The target is an HxlR family transcriptional regulator from Streptomyces.

Target sequence: MLLAHGQAAVHRQDLETLDLVGDKWSMLVIGALAVGDARCSDLDTTIPAISRRMLTLTLKRLQRSGLVDRTAYAEVPPRVEYSLTGLGASLLSAIEPLAAWSAEQRTEIRRHQDAYDMSATRST

Starting nanobody, numbered sequentially along the chain: QVQLVETGGGLVQAGGSLRLSCAASGRTVSAYDMAWFRQAPGTEREFVALIMYFGGTLYADSVKGRFVISRDNDKNMAYLQMNSLKSEDTAIYYCGAGRPILFLSDDPLSYIDYWGQGTQVTVSS

Computed backbone of the complex, before any changes:
């Protein structure tokens, strides 16, 4: 959604970045690459429940945004590795404190949600 | 490959203190979040404390205000200072090295790449 008078161009890019943060698979891949470079097969093994198709799509998305690098080595068979970029590492540094805050406040947030849901159920 | 070794467990009276150490070898763990879990007989392994690779901390509600986690990346070490110990703190304590953001997962234990062998802590009344 764009606002009139050019303010919206900056907001569109910011929304795309926030969408990445909200994507479970993107964040799990970033976390895995933070501790070492990896092949796609390594990531498939170490991230439970991710499908190969979803992993491939996730790596392409991260590469497109400059968060992950793909390096192809001329071997037989060819070896491809993925690595976290400086931009990817900086995104991780921005997100982990927020995720920690969420974990710390989880019980209080749940209590408020339950209270709201009980009130809403009573009203219907 | 990383090996984690816990030390500092033992027998202590209620109200006492212990300091657990977790020594990492093989390579540096500075990029890992470091965590302590514990397991009492007949129970599942439960989260105790986490220190993130850049210093933020999380604690289980049952230990908040009593336990302090810390790390020393120069020595490749993590520590758990346990104060005001209670009998319900009796357990085997495990050190783990986990990928950053492991707590965003529904199953954070799956993102602990390395575990120590554990050290027994026994709190007598």

Every structure and binding outcome here is computed rather than measured.

Incorporating L104Y into the binder's CDR3 is predicted to reduce affinity. The original leucine rests against target M27 and A99, a nonpolar surface that suits it. With tyrosine, the binder has no reliable modelled position, so the new contacts are unknown. The larger ring may be hard to accommodate in this sequence. The starting design remains the baseline, the best design so far.

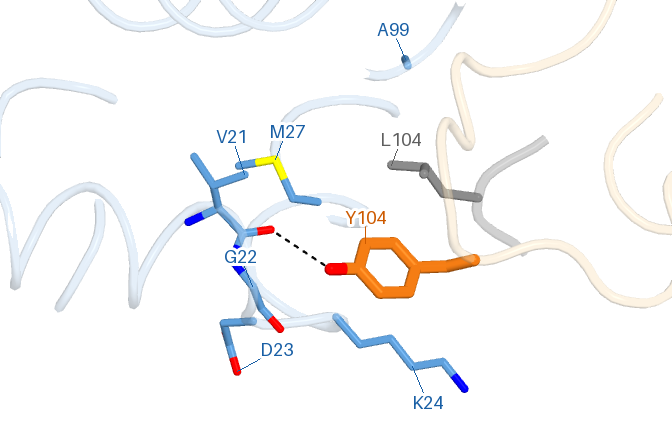
Binder L104Y, with the old side chain gray, the new one orange, and target residues including V21, M27 and A99 blue. Only one of the repeated predictions is pictured each time, with dashes for its possible hydrogen bonds; the discussion ignores those that don't recur across predictions.

Scoring D33E with P100V suggests poorer binding to the target. Binder D33 in CDR1 lies near target E96, and glutamate preserves that pairing of negative charges. Binder P100 in CDR3 touches target A34 and L92, and valine gives up proline's backbone constraint. Either change could hurt, but the variant's placement is too uncertain to tell, and both are dropped.

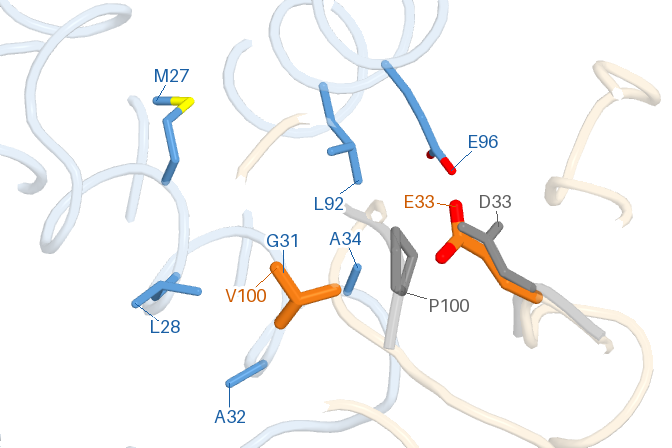
Binder D33E and P100V, overlaid on the baseline pose near target A34, L92 and E96.

The model says A31L with I101S greatly weakens the interface. Binder A31 in CDR1 only grazes target A34 and V35, whereas I101 in CDR3 sits against target M27, L92 and E96. Putting a small polar serine at that largely hydrophobic contact is a plausible cause, though the substitutions are not separated and no dependable complex emerges. The baseline stands.

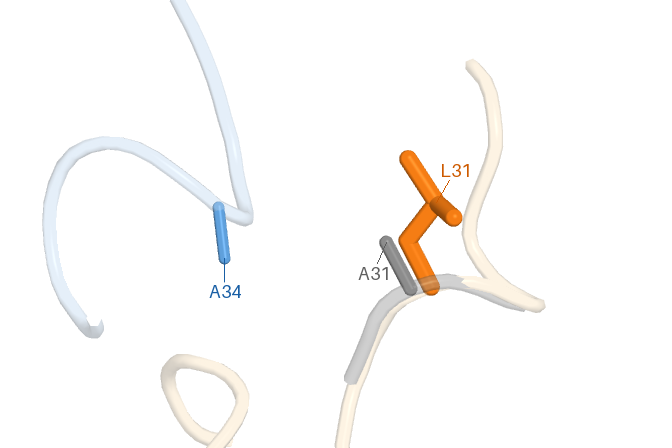
Binder A31L, overlaid on the baseline pose beside target A34.

Incorporating Y32R and L104Q is expected to reduce affinity. Binder Y32 in CDR1 covers target V35, and binder L104 meets target M27 and A99. Both replacements bring strongly polar groups to nonpolar partners, which may be why the variant cannot be placed with confidence. Neither is kept.

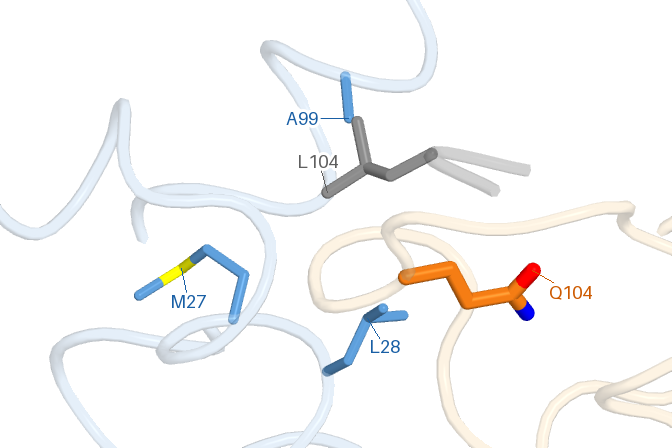
Binder L104Q, overlaid on the baseline pose near target M27, L28 and A99.

Scoring T28N with I101L suggests better binding to the target. Binder position 28 in CDR1 makes no consistent contact before or after. At 101, leucine keeps isoleucine's contacts with target M27, L92 and E96 and also reaches I95. Branching farther from the backbone may fit this hydrophobic patch better, although a contribution from T28N cannot be excluded. Both substitutions enter the baseline.

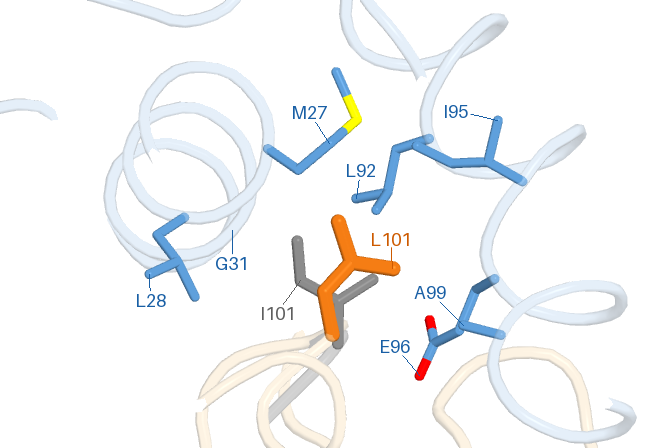
Binder I101L among target M27, L92, I95 and E96.

The model says Y53H with R99H leaves the interface about as strong as before. In CDR2, binder Y53 lies against target L92 and E96 and hydrogen bonds to S93, while histidine touches and hydrogen bonds to E96. In CDR3, binder H99 retains arginine's contacts with target G31 and A32 but loses T46, including a hydrogen bond to its backbone. Binder F54 also leaves target P97. The new bond may offset these losses, and the baseline is unchanged.

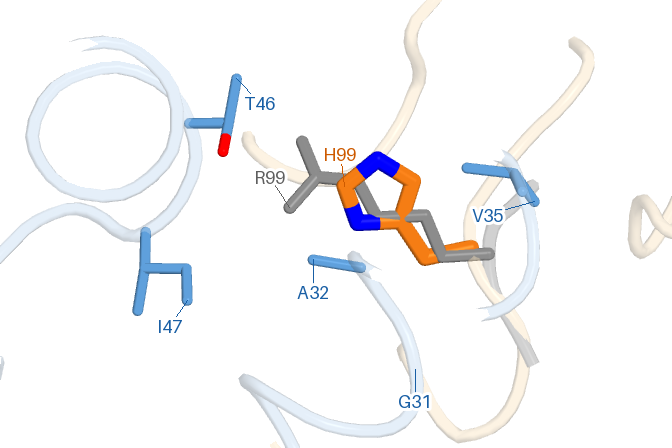
Binder R99H near target G31, A32 and T46.

Incorporating R27K in CDR1 is predicted to make little difference to affinity. Arginine hydrogen bonds to the backbone of target V35, which the shorter lysine only brushes. Elsewhere, binder F103 gains a backbone hydrogen bond to target R106, and binder Y53 loses a hydrogen bond to target S93. The arginine's bond appears dispensable or compensated, but with no gain the baseline keeps R27.

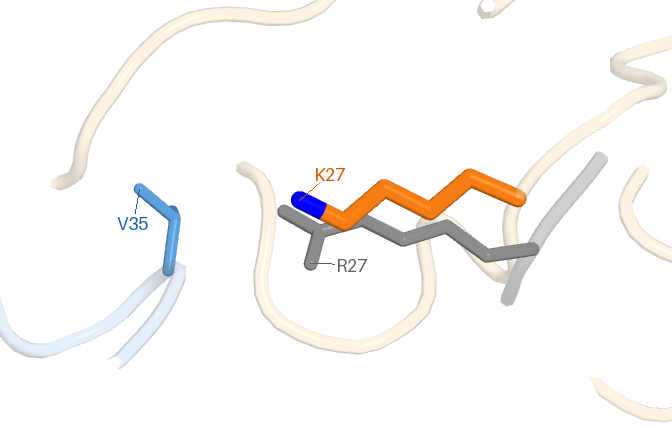
Binder R27K beside target V35.

Scoring R27L with P100Y suggests much poorer binding, with no trustworthy arrangement of the complex. A leucine side chain cannot hydrogen bond to target V35, but losing that bond is tolerated with lysine. Suspicion therefore falls more on binder position 100, where a bulky tyrosine replaces a compact proline against target A34 and L92. Both substitutions are discarded.

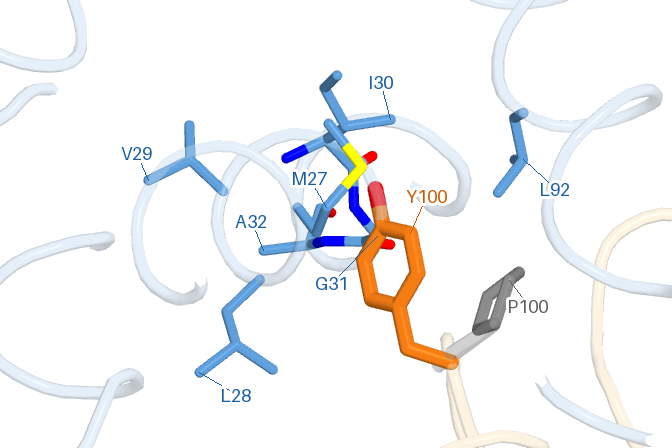
Binder P100Y, overlaid on the baseline pose near target I30, G31 and L92.

The model says S105G in CDR3 weakens the interface. Serine makes only glancing contact with target L28, and glycine makes no steady contact. The neighbouring binder D106 also loses its salt bridge to target K24. Glycine may loosen the loop, which would explain how a residue with so little direct contact can matter. S105 stays.

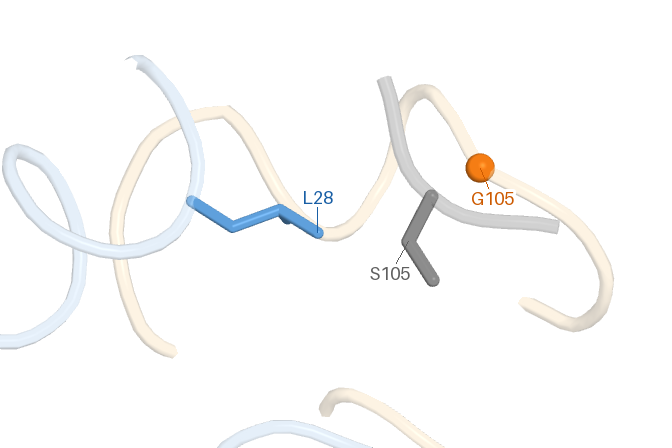
Binder S105G beside target L28.

Incorporating Y32S and Y111R is predicted to reduce affinity sharply. In the baseline, binder Y32 contacts target V35, and binder Y111 in CDR3 spans target L28, I47 and P48. The variant has no reliable pose. Removing aromatic rings from both hydrophobic patches probably accounts for the loss, though each substitution's share is unknown. Both tyrosines are retained.

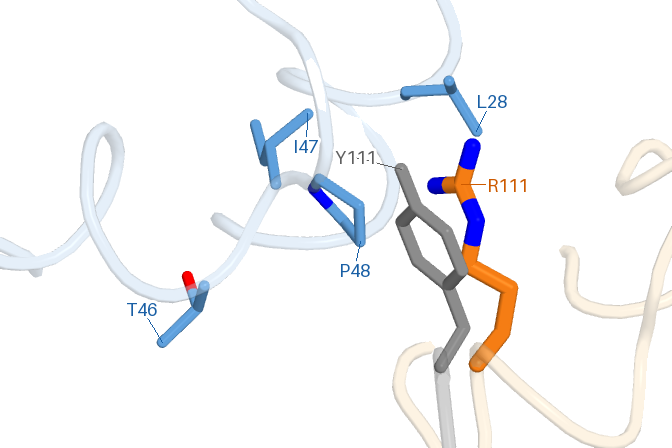
Binder Y111R, overlaid on the baseline pose near target L28, I47 and P48.

Scoring A31Y with R99Y suggests poorer binding to the target. Binder Y31 presses against target A34 and V35, which alanine hardly reaches. Binder Y99 contacts target G31, A32, V35 and T46 but lacks arginine's hydrogen bond to the T46 backbone. Binder R27 also loses its bond to target V35, and the CDR2 contacts rearrange. The rings may nudge the binder out of its preferred position, so added contact need not mean a better fit. The baseline holds.

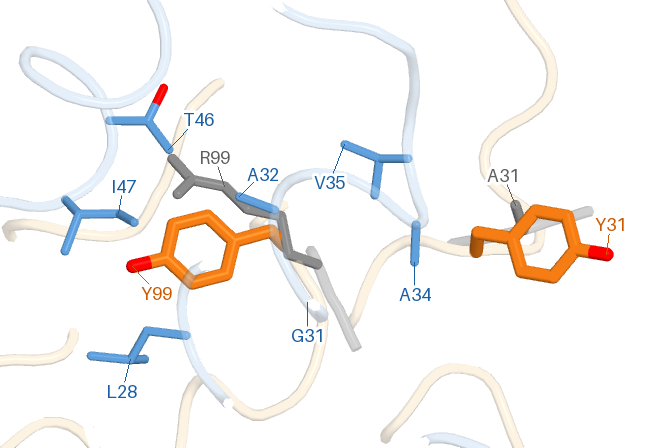
Binder A31Y and R99Y near target G31, A32, A34, V35 and T46.

The model says F54H in CDR2 strengthens the interface. Phenylalanine lies against target E96 and P97, whereas histidine lies against target S93. A smaller, more polar ring may be more comfortable beside serine and glutamate. The contacts do not fully explain the gain, however, since binder Y53 loses a hydrogen bond to target S93. H54 joins the baseline.

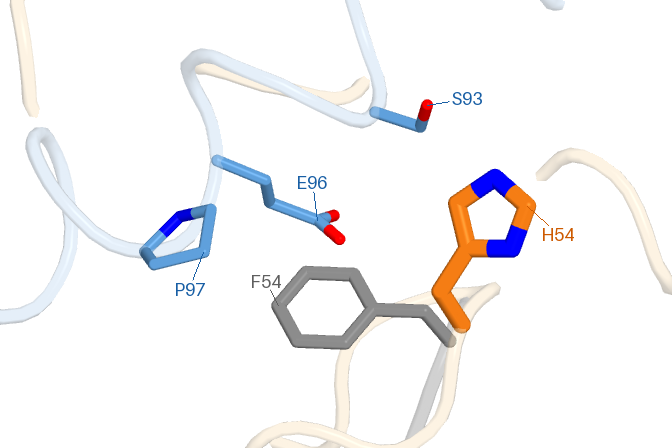
Binder F54H near target S93, E96 and P97.

Incorporating L58R and L101A is expected to reduce affinity greatly. Binder L58 in CDR2 touches target E104, so arginine could in principle form a salt bridge, but the modelled complex is too uncertain to show one. Alanine at 101 removes most of the side chain that meets target M27, L92 and I95. This echoes the variant containing I101S and suggests that the patch needs hydrophobic bulk, although neither variant isolates that change. The baseline is kept.

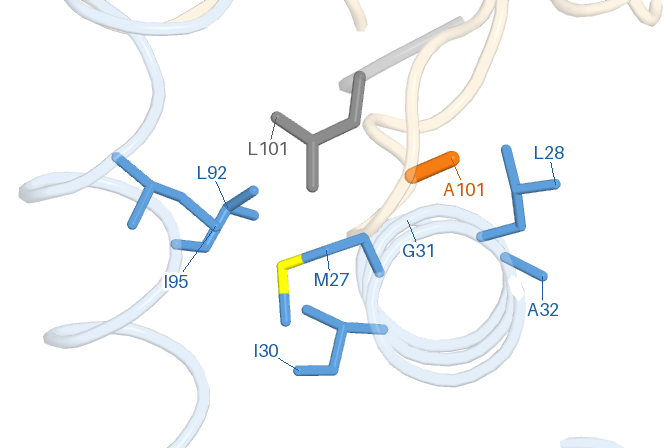
Binder L101A, overlaid on the baseline pose near target M27, L92 and I95.

Scoring H54S with L104Y suggests better binding to the target. Binder S54 gives up histidine's contact with target S93 and only skims E96. At 104, leucine's contacts with target M27 and A99 give way to a tyrosine that lies against M27 and L28 and hydrogen bonds to the V21 backbone. The salt bridge between binder D106 and target K24 is lost, so it appears not to be essential.

Tyrosine offers both a ring for the nonpolar surface and a hydroxyl for the backbone, yet L104Y alone fares worse in the starting design. Its effect may depend on S54 or on the earlier substitutions, or H54S may supply the gain. Both are carried into the baseline.

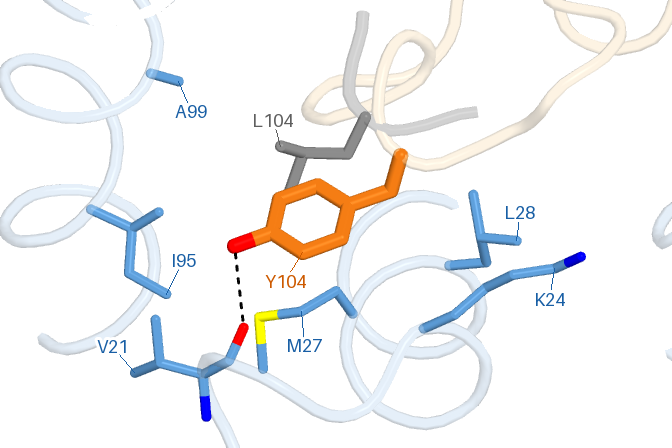
Binder L104Y near target V21, K24, M27 and L28.

The model says Y53H with R99Y weakens the interface. Binder H53 still touches target L92 but trades tyrosine's hydrogen bonding with S93 for a bond to E96. Binder Y99 keeps target A32, V35 and T46 while losing G31 and the T46 backbone bond. Binder Y111 also leaves target P48. A salt bridge from binder K64 to target E104 and contact between binder L101 and target I95 do not make up the difference. Because Y53H is tolerated alongside H99, which also lacks the T46 bond, tyrosine's bulk at 99 is a plausible cause. Neither substitution is adopted.

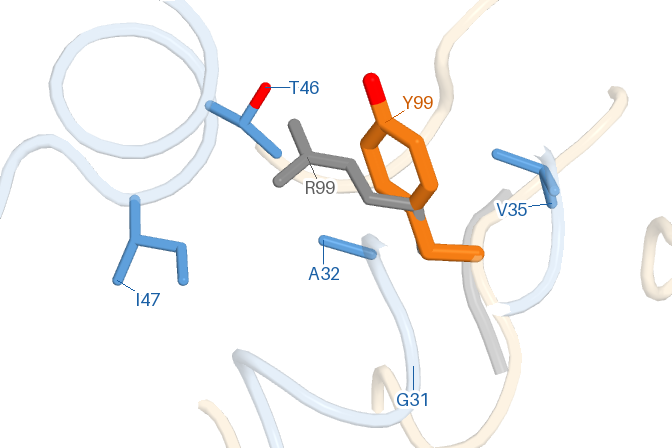
Binder R99Y near target G31, A32, V35 and T46.

The best design overall carries T28N, F54S, I101L and L104Y. It has a confidently modelled interface and is predicted to bind far better than the starting nanobody.

Final sequence: QVQLVETGGGLVQAGGSLRLSCAASGRNVSAYDMAWFRQAPGTEREFVALIMYSGGTLYADSVKGRFVISRDNDKNMAYLQMNSLKSEDTAIYYCGAGRPLLFYSDDPLSYIDYWGQGTQVTVSS

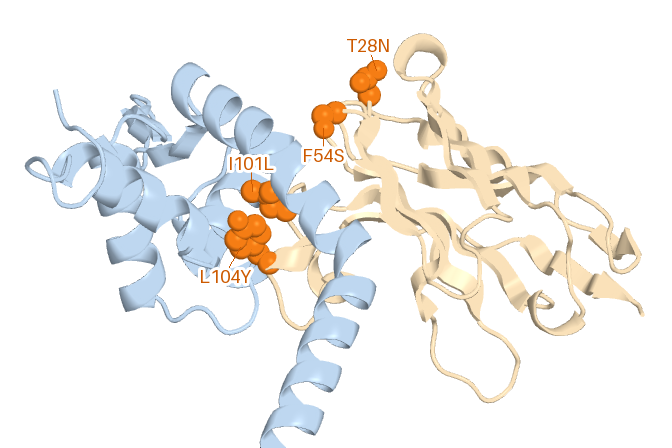
The final complex, with the target pale blue, the binder pale orange, and side chains that differ from the start as orange spheres.

The predictions favor a binder whose CDR3 covers the target's hydrophobic surface with closely fitting side chains. That means leucine at 101 against target M27 and L92, compact proline at 100 against target G31, A34 and L92, and tyrosine at 111 across target L28, I47 and P48. Tyrosine at 104 adds a bond to the target V21 backbone, but is favored only in company with the other retained substitutions. Around this core, binder Y32 covers target V35, binder Y53 bonds to target S93, and binder R99 bonds to the target T46 backbone, with histidines tolerated as a pair at 53 and 99. Binder position 54 does better with something smaller and more polar than phenylalanine.

The predictions disfavor glycine at binder position 105. They also argue against small residues at 101, tyrosine at 99, replacing the proline at 100, and exchanging the rings at 32 and 111 for polar or charged side chains, though these warnings rest on paired substitutions.